The target was a PRD domain-containing protein from Thermoanaerobacteraceae.

Target sequence: MHAALENAGLSNTLKNTRLVSQLVATIENHIGKHIDRDSIDYLRLVTHLRFAIDRLEKNAPVSNELLASIKKKFKRAYNIAIQVSKVIENTLEKQVPEEEIGYIAIHIQRLINTI

Starting binder sequence: SLKKIYDWLEAKFKPKEAEGNFDGDSEEAIKAIKRLLNEIKKAIKSGSDDDSDDLVDKVLEFLLNYNIPV

Every structure and binding outcome described here is a computed prediction, and none was measured in the laboratory.

The first candidate combined L36R and N67G, and it came out far behind the starting design in the prediction. Binder position 36, in helix 2, had no lasting contact with the target as either residue. The binder's loop residue N67 had rested against target R44 and hydrogen-bonded to H48, whereas glycine only grazed R110. Losing the amide may have loosened the loop, and a charge replacing leucine may have disturbed the binder's fold, but the effects could not be separated.

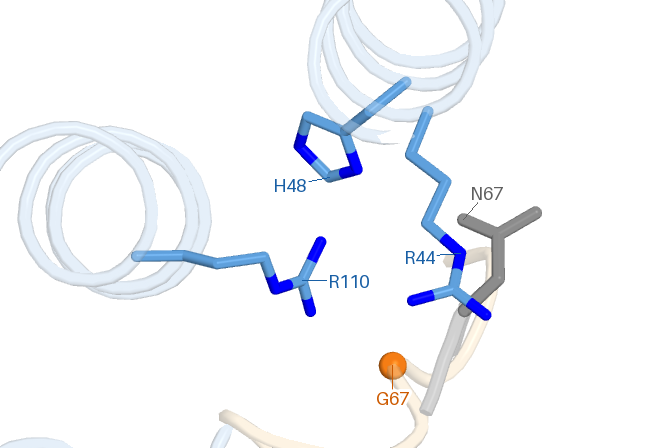
N67G near target R44, H48 and R110, with the old side chain in gray, the new one in orange and target residues in blue. These views use one predicted model apiece and draw its polar contacts as dashes; the text counts only contacts that most of the models share.

F62V, in binder helix 3, finished behind the parent sequence, still the starting design, in the prediction. Neither residue at this position engaged the target steadily, yet the neighboring L63 lost its contacts with target L66 and I106. The large aromatic ring probably supported the helix from within the binder.

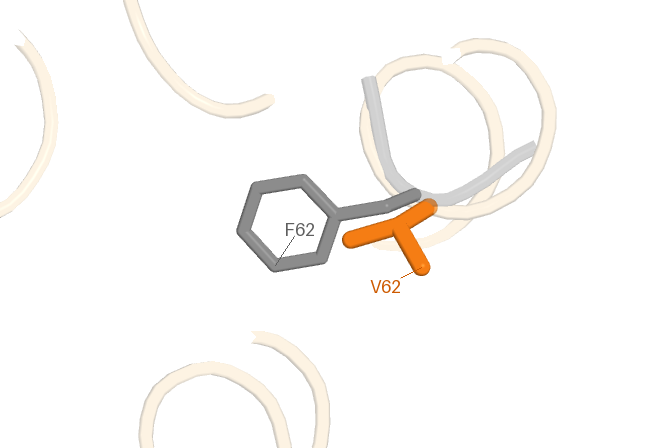
F62V, with no target residue near enough to be drawn.

With L64V, also in helix 3, the prediction was about level with the parent sequence, which was retained. Valine lay against target F74, Q109 and R110, as leucine had. The backbone hydrogen bond from this position to R110 disappeared, while binder W8 gained a hydrogen bond to target S63. A shorter nonpolar side chain seemed sufficient to cover this patch.

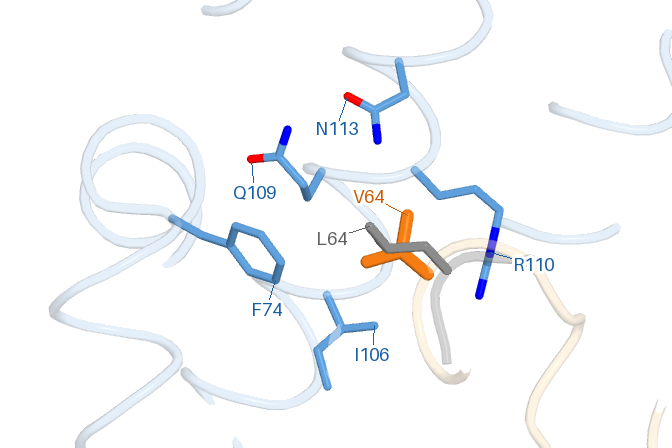
L64V beside target F74, I106, Q109, R110 and N113.

The loop substitution Y66L fell behind in the prediction. The binder's tyrosine had only brushed target R110, and with leucine the backbone formed a hydrogen bond to that residue. Elsewhere, binder K4 lost touch with target E65. These contacts offered no clear explanation, though they showed that an added hydrogen bond need not improve a design.

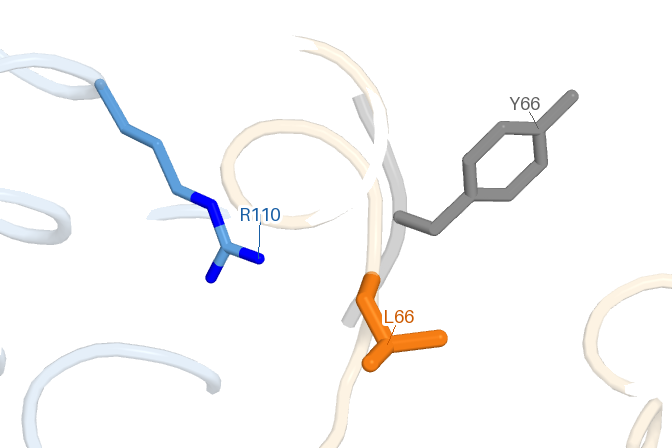
Y66L next to target R110.

Substituting L60V in helix 3 put the candidate far behind in the prediction. The binder's leucine had fitted among target L66, S69, K73 and F74, and valine kept only F74. Valine is shorter and branches immediately beside the backbone, so it probably could not reach across this recess. The same exchange that was tolerated at binder position 64 was costly one helical turn away.

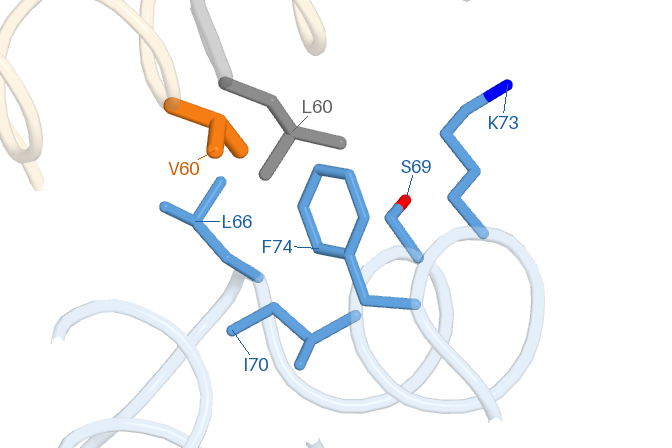
L60V among target L66, S69, I70, K73 and F74.

I5A, in binder helix 1, came out far behind in the prediction. Isoleucine had leaned on target L66, while alanine made no persistent contact. Since binder W8, V59, L60 and L63 also gathered around that leucine, trimming position 5 to a methyl group likely opened a gap in a shared hydrophobic cluster.

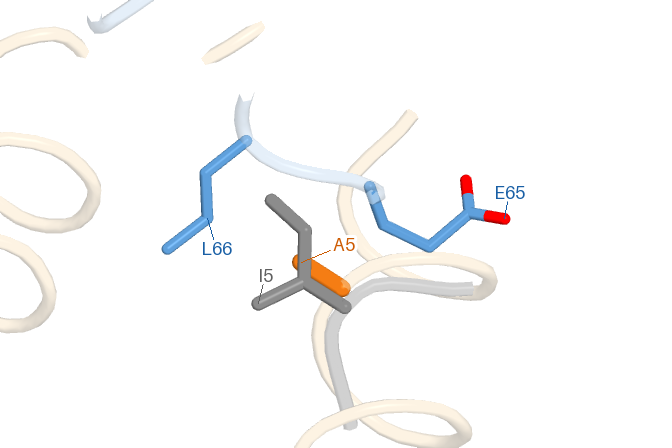
I5A near target E65 and L66.

Y66E left the prediction essentially unchanged and was not carried forward. In place of tyrosine's faint contact, the binder backbone hydrogen-bonded to target R110, just as it had with leucine. That bond therefore could not explain why the two replacements fared differently. A charged side chain may have suited this loop position better than an aliphatic one, although glutamate formed no salt bridge with the arginine.

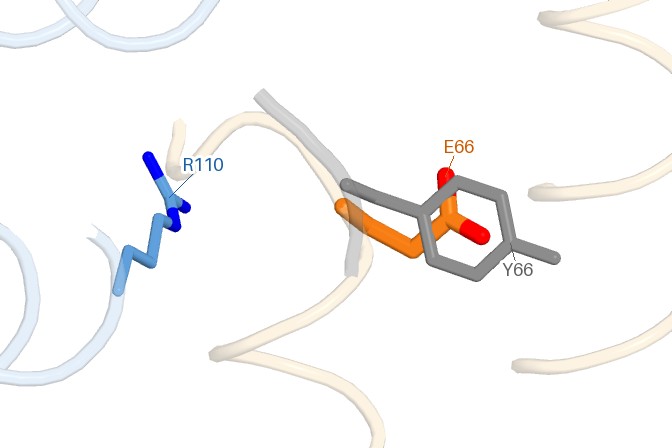
Y66E next to target R110.

The candidate carrying V56R and L60A, both in helix 3, ended far behind in the prediction. Binder V56 had skimmed target S69, and arginine made only glancing contact with E65, L66 and S69. Alanine reduced L60's snug fit to light touches on target L66, S69 and F74.

Binder D57 traded its salt bridge with target K73 for one with K72 and a hydrogen bond to S69. Binder I5 replaced W8 against target E65, and binder L63 left target I106. The rearrangement suggested a poorly seated helix, but neither substitution could be singled out.

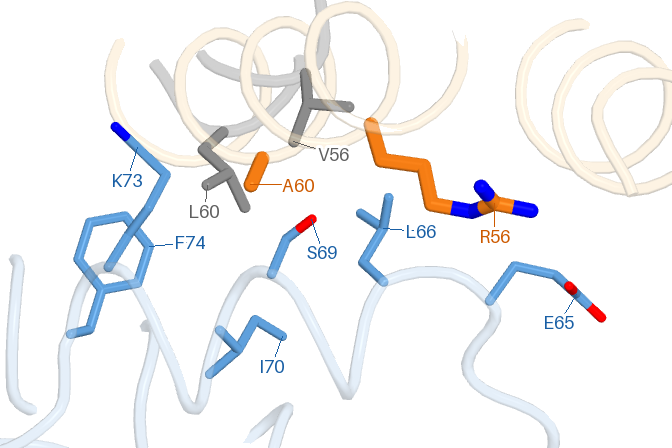
V56R and L60A facing target E65, L66, S69, I70, K73 and F74.

I68K, in the binder's terminal loop, drew roughly even in the prediction, so the parent sequence stood. Isoleucine had lain against target I106, whereas lysine passed lightly by H107 and R110. Binder P69 meanwhile settled against target T47 and H48. The tail seemed adaptable enough to offset a lost hydrophobic contact.

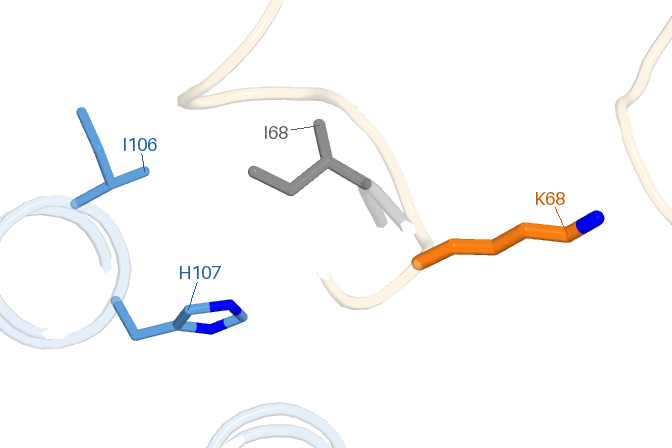
I68K near target I106 and H107.

K4R, in helix 1, came out ahead in the prediction and became the new parent sequence. The binder's lysine had rested against target E65, and arginine kept that contact while adding a salt bridge. Both residues are positive, so geometry was the likely difference: arginine's longer reach and broad guanidinium group are well suited to pairing with a carboxylate.

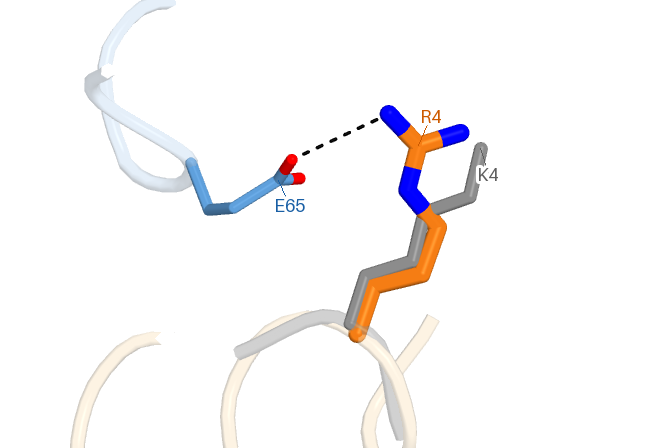
K4R beside target E65.

Made alone on this parent sequence, N67G landed behind in the prediction. The binder's asparagine had lain against target R44, and glycine held no regular contact. Binder D23 picked up R44 and I68 met target H107, but the backbone hydrogen bonds from binder L63 and Y66 to target R110, both present in this parent, vanished. Glycine's flexibility may have unsettled the backbone that presented them.

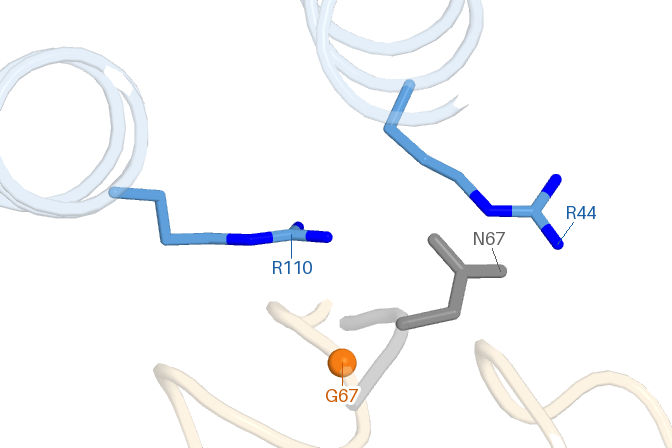
N67G near target R44 and R110.

V56R by itself trailed far behind in the prediction. Valine and arginine alike made only marginal contact with target L66 and S69, but binder I5 lost its hold on L66. A long, charged side chain at the rim of the hydrophobic cluster may have displaced its neighbors. The earlier loss with V56R and L60A thus could not be blamed on the alanine alone.

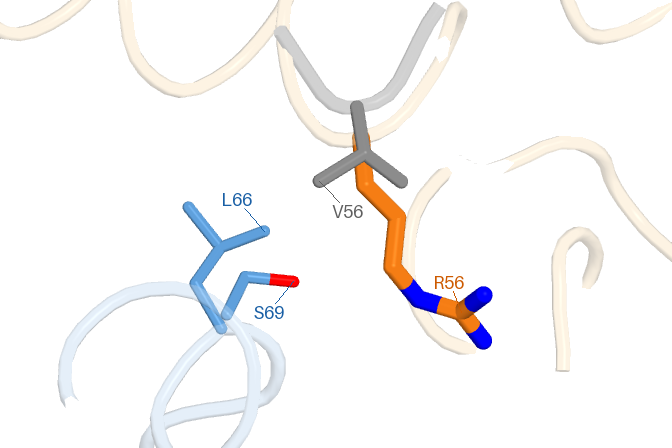
V56R near target L66 and S69.

Pairing L60I with L63Q in helix 3 left the candidate far behind in the prediction. Isoleucine preserved L60's contacts with target L66 and F74 but missed S69 and K73. Binder L63 had spanned target L66 and I106, with its backbone bonded to R110, whereas glutamine merely brushed Y103.

Binder N67 gained a hydrogen bond to target H107, but binder L64, Y66 and I68 lost their links to target F74, R110 and Y103, respectively. Altered branching and a polar amide in a greasy patch were both plausible causes.

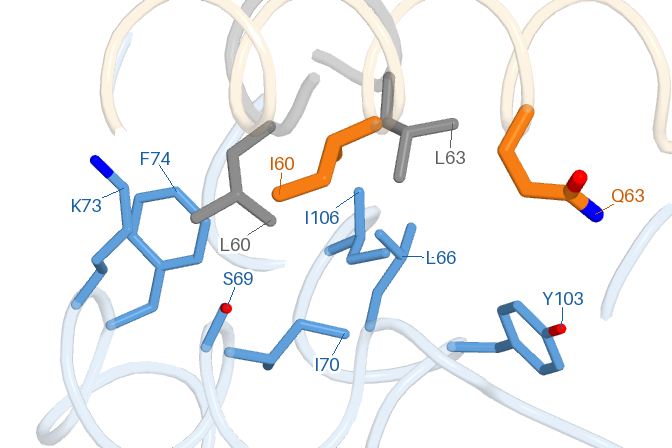
L60I and L63Q facing target L66, S69, I70, K73, F74, Y103 and I106.

N38S together with V59A moved ahead in the prediction, and both entered the parent sequence alongside K4R. Binder position 38, in helix 2, had no sustained target contact before or after. In helix 3, alanine still met target L66 as valine had, while binder N67 drew back from target R44. The contacts did not explain the gain. Alanine favors helices and might have eased crowding, but its contribution could not be separated from that of serine.

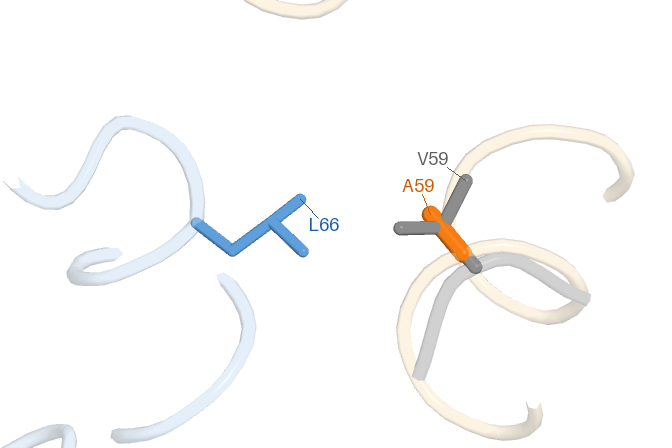
V59A beside target L66.

On the updated parent sequence, L60Q came out behind in the prediction. Glutamine stayed against target S69 and K73 and hydrogen-bonded to S69, but gave up leucine's contacts with L66 and F74. Binder L64 gained contact with target I106. Glutamine apparently had the reach that valine lacked, but not the nonpolar tip suited to the hydrophobic side of the recess.

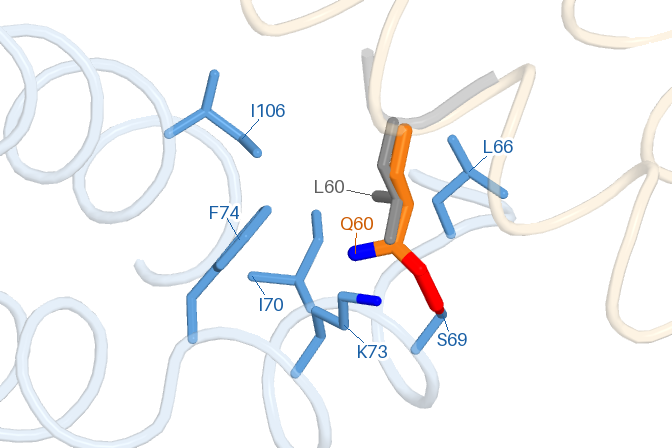
L60Q among target L66, S69, I70, K73, F74 and I106.

N67G, now in the presence of S38 and A59, finished behind in the prediction. Here the binder's asparagine only skimmed target R44 and R110, and glycine only R110. Even so, binder K12 left target Y103, binder D25 lost its salt bridge to target R44, and binder Y66 lost its backbone hydrogen bond to R110. Asparagine seemed to matter more for shaping the loop than for its own contacts.

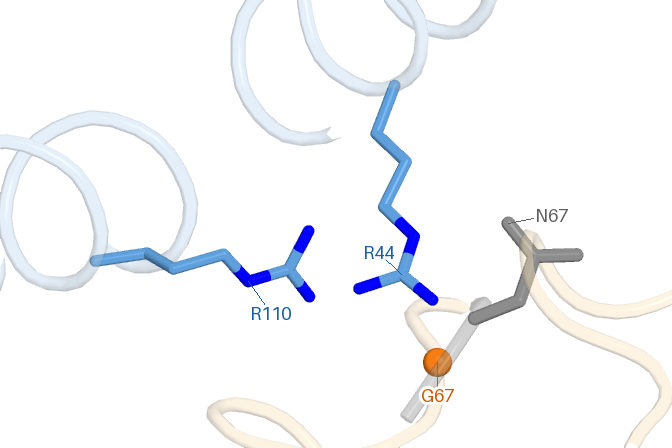
N67G near target R44 and R110.

The prediction placed the combination of L60A and L63V far behind. Alanine kept only traces of L60's contacts with target L66, S69 and F74. Valine at binder position 63 retained target L66 and the backbone bond to R110 but no longer reached I106.

The binder shifted on the target: I5 slid from L66 to E65, W8 lost its contact and backbone hydrogen bond with S63, and D57 found S69 and K72. Shrinking both leucines probably left too little bulk to hold helix 3 in place, though each one's share was unknown.

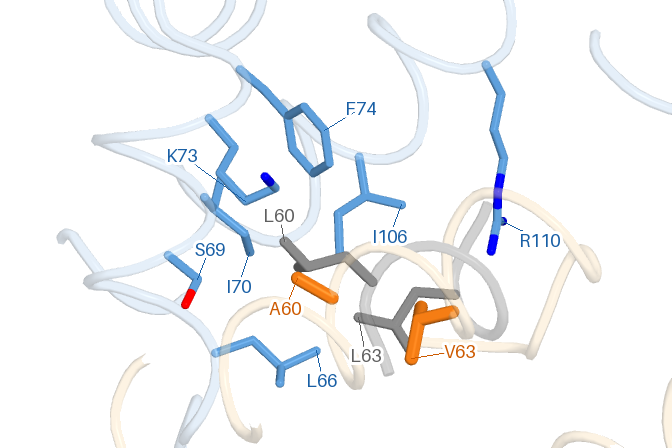
L60A and L63V facing target L66, S69, I70, K73, F74, I106 and R110.

A59L dropped behind the parent sequence in the prediction. Leucine touched target L66, as alanine had, but binder L63 lost that same partner and binder L60 lost target S69. New contacts from binder L64 to target R110 and from binder N67 to target R44 evidently did not compensate. Extra bulk seemed to crowd the neighboring leucines, consistent with the earlier gain when V59A accompanied N38S.

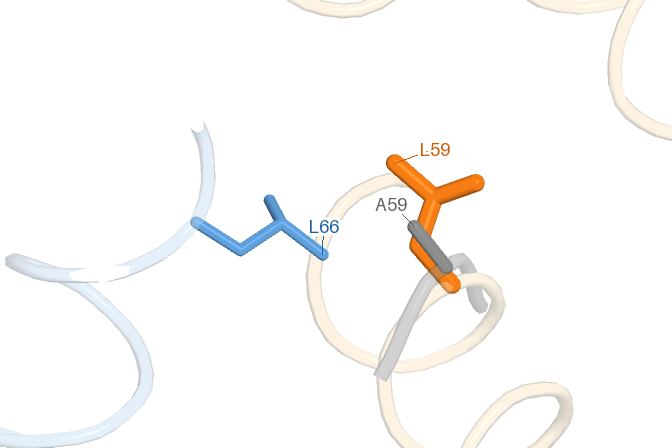
A59L beside target L66.

W8F with N67G came out far behind in the prediction. In binder helix 1, tryptophan had stretched across target S63, N64, E65, L66 and Y103, hydrogen-bonding to both the side chain and backbone of S63. Phenylalanine, smaller and lacking the indole NH, kept only N64, E65 and L66. Glycine again left just a faint contact with target R110 where asparagine had also skimmed R44.

Binder K12 lost target Y103 and binder Y66 lost its bond to R110, while binder L64 gained contact with that arginine. Because N67G alone had cost less on the same parent, W8F probably added to the loss.

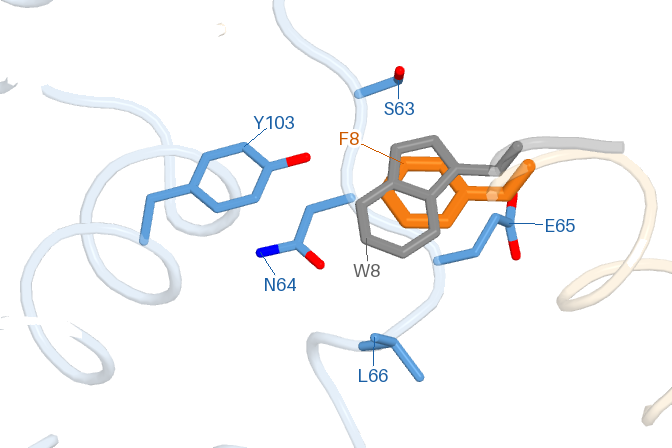
W8F against target S63, N64, E65, L66 and Y103.

The best design overall carried K4R, N38S and V59A. It came out far ahead of the starting design in the prediction, with a confidently modelled interface.

Final binder sequence: SLKRIYDWLEAKFKPKEAEGNFDGDSEEAIKAIKRLLSEIKKAIKSGSDDDSDDLVDKALEFLLNYNIPV

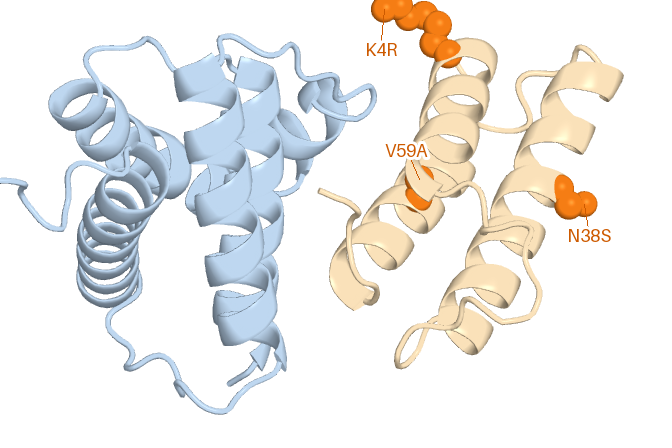
The final complex, with the target in pale blue, the binder in pale orange and side chains that differ from the start as orange spheres.

Against this target, the predictions favored a closely fitted hydrophobic cluster around target L66, extending to F74 and I106. On the binder, that meant isoleucine at position 5 and leucine at 60, where both reach and a nonpolar tip appeared to count. Leucine at 63 also looked important, although it was changed only in combinations. Tryptophan at 8 supplied a broad ring and hydrogen bonds to target S63, while position 59 did best with a small side chain, in a design that also carried S38.

Around that cluster, the predictions favored arginine at binder position 4 to pair with target E65. The final model also included salt bridges from binder D25 and D57 to target R44 and K73, and binder backbone hydrogen bonds to target R110. Retaining F62 and N67 was preferred, probably for structural support, whereas the binder tolerated valine at 64, glutamate at 66 and lysine at 68. The changes to avoid, as predicted, were shortening binder I5 or L60, making position 60 polar, enlarging position 59, and introducing arginine at 56, leucine at 66 or glycine at 67.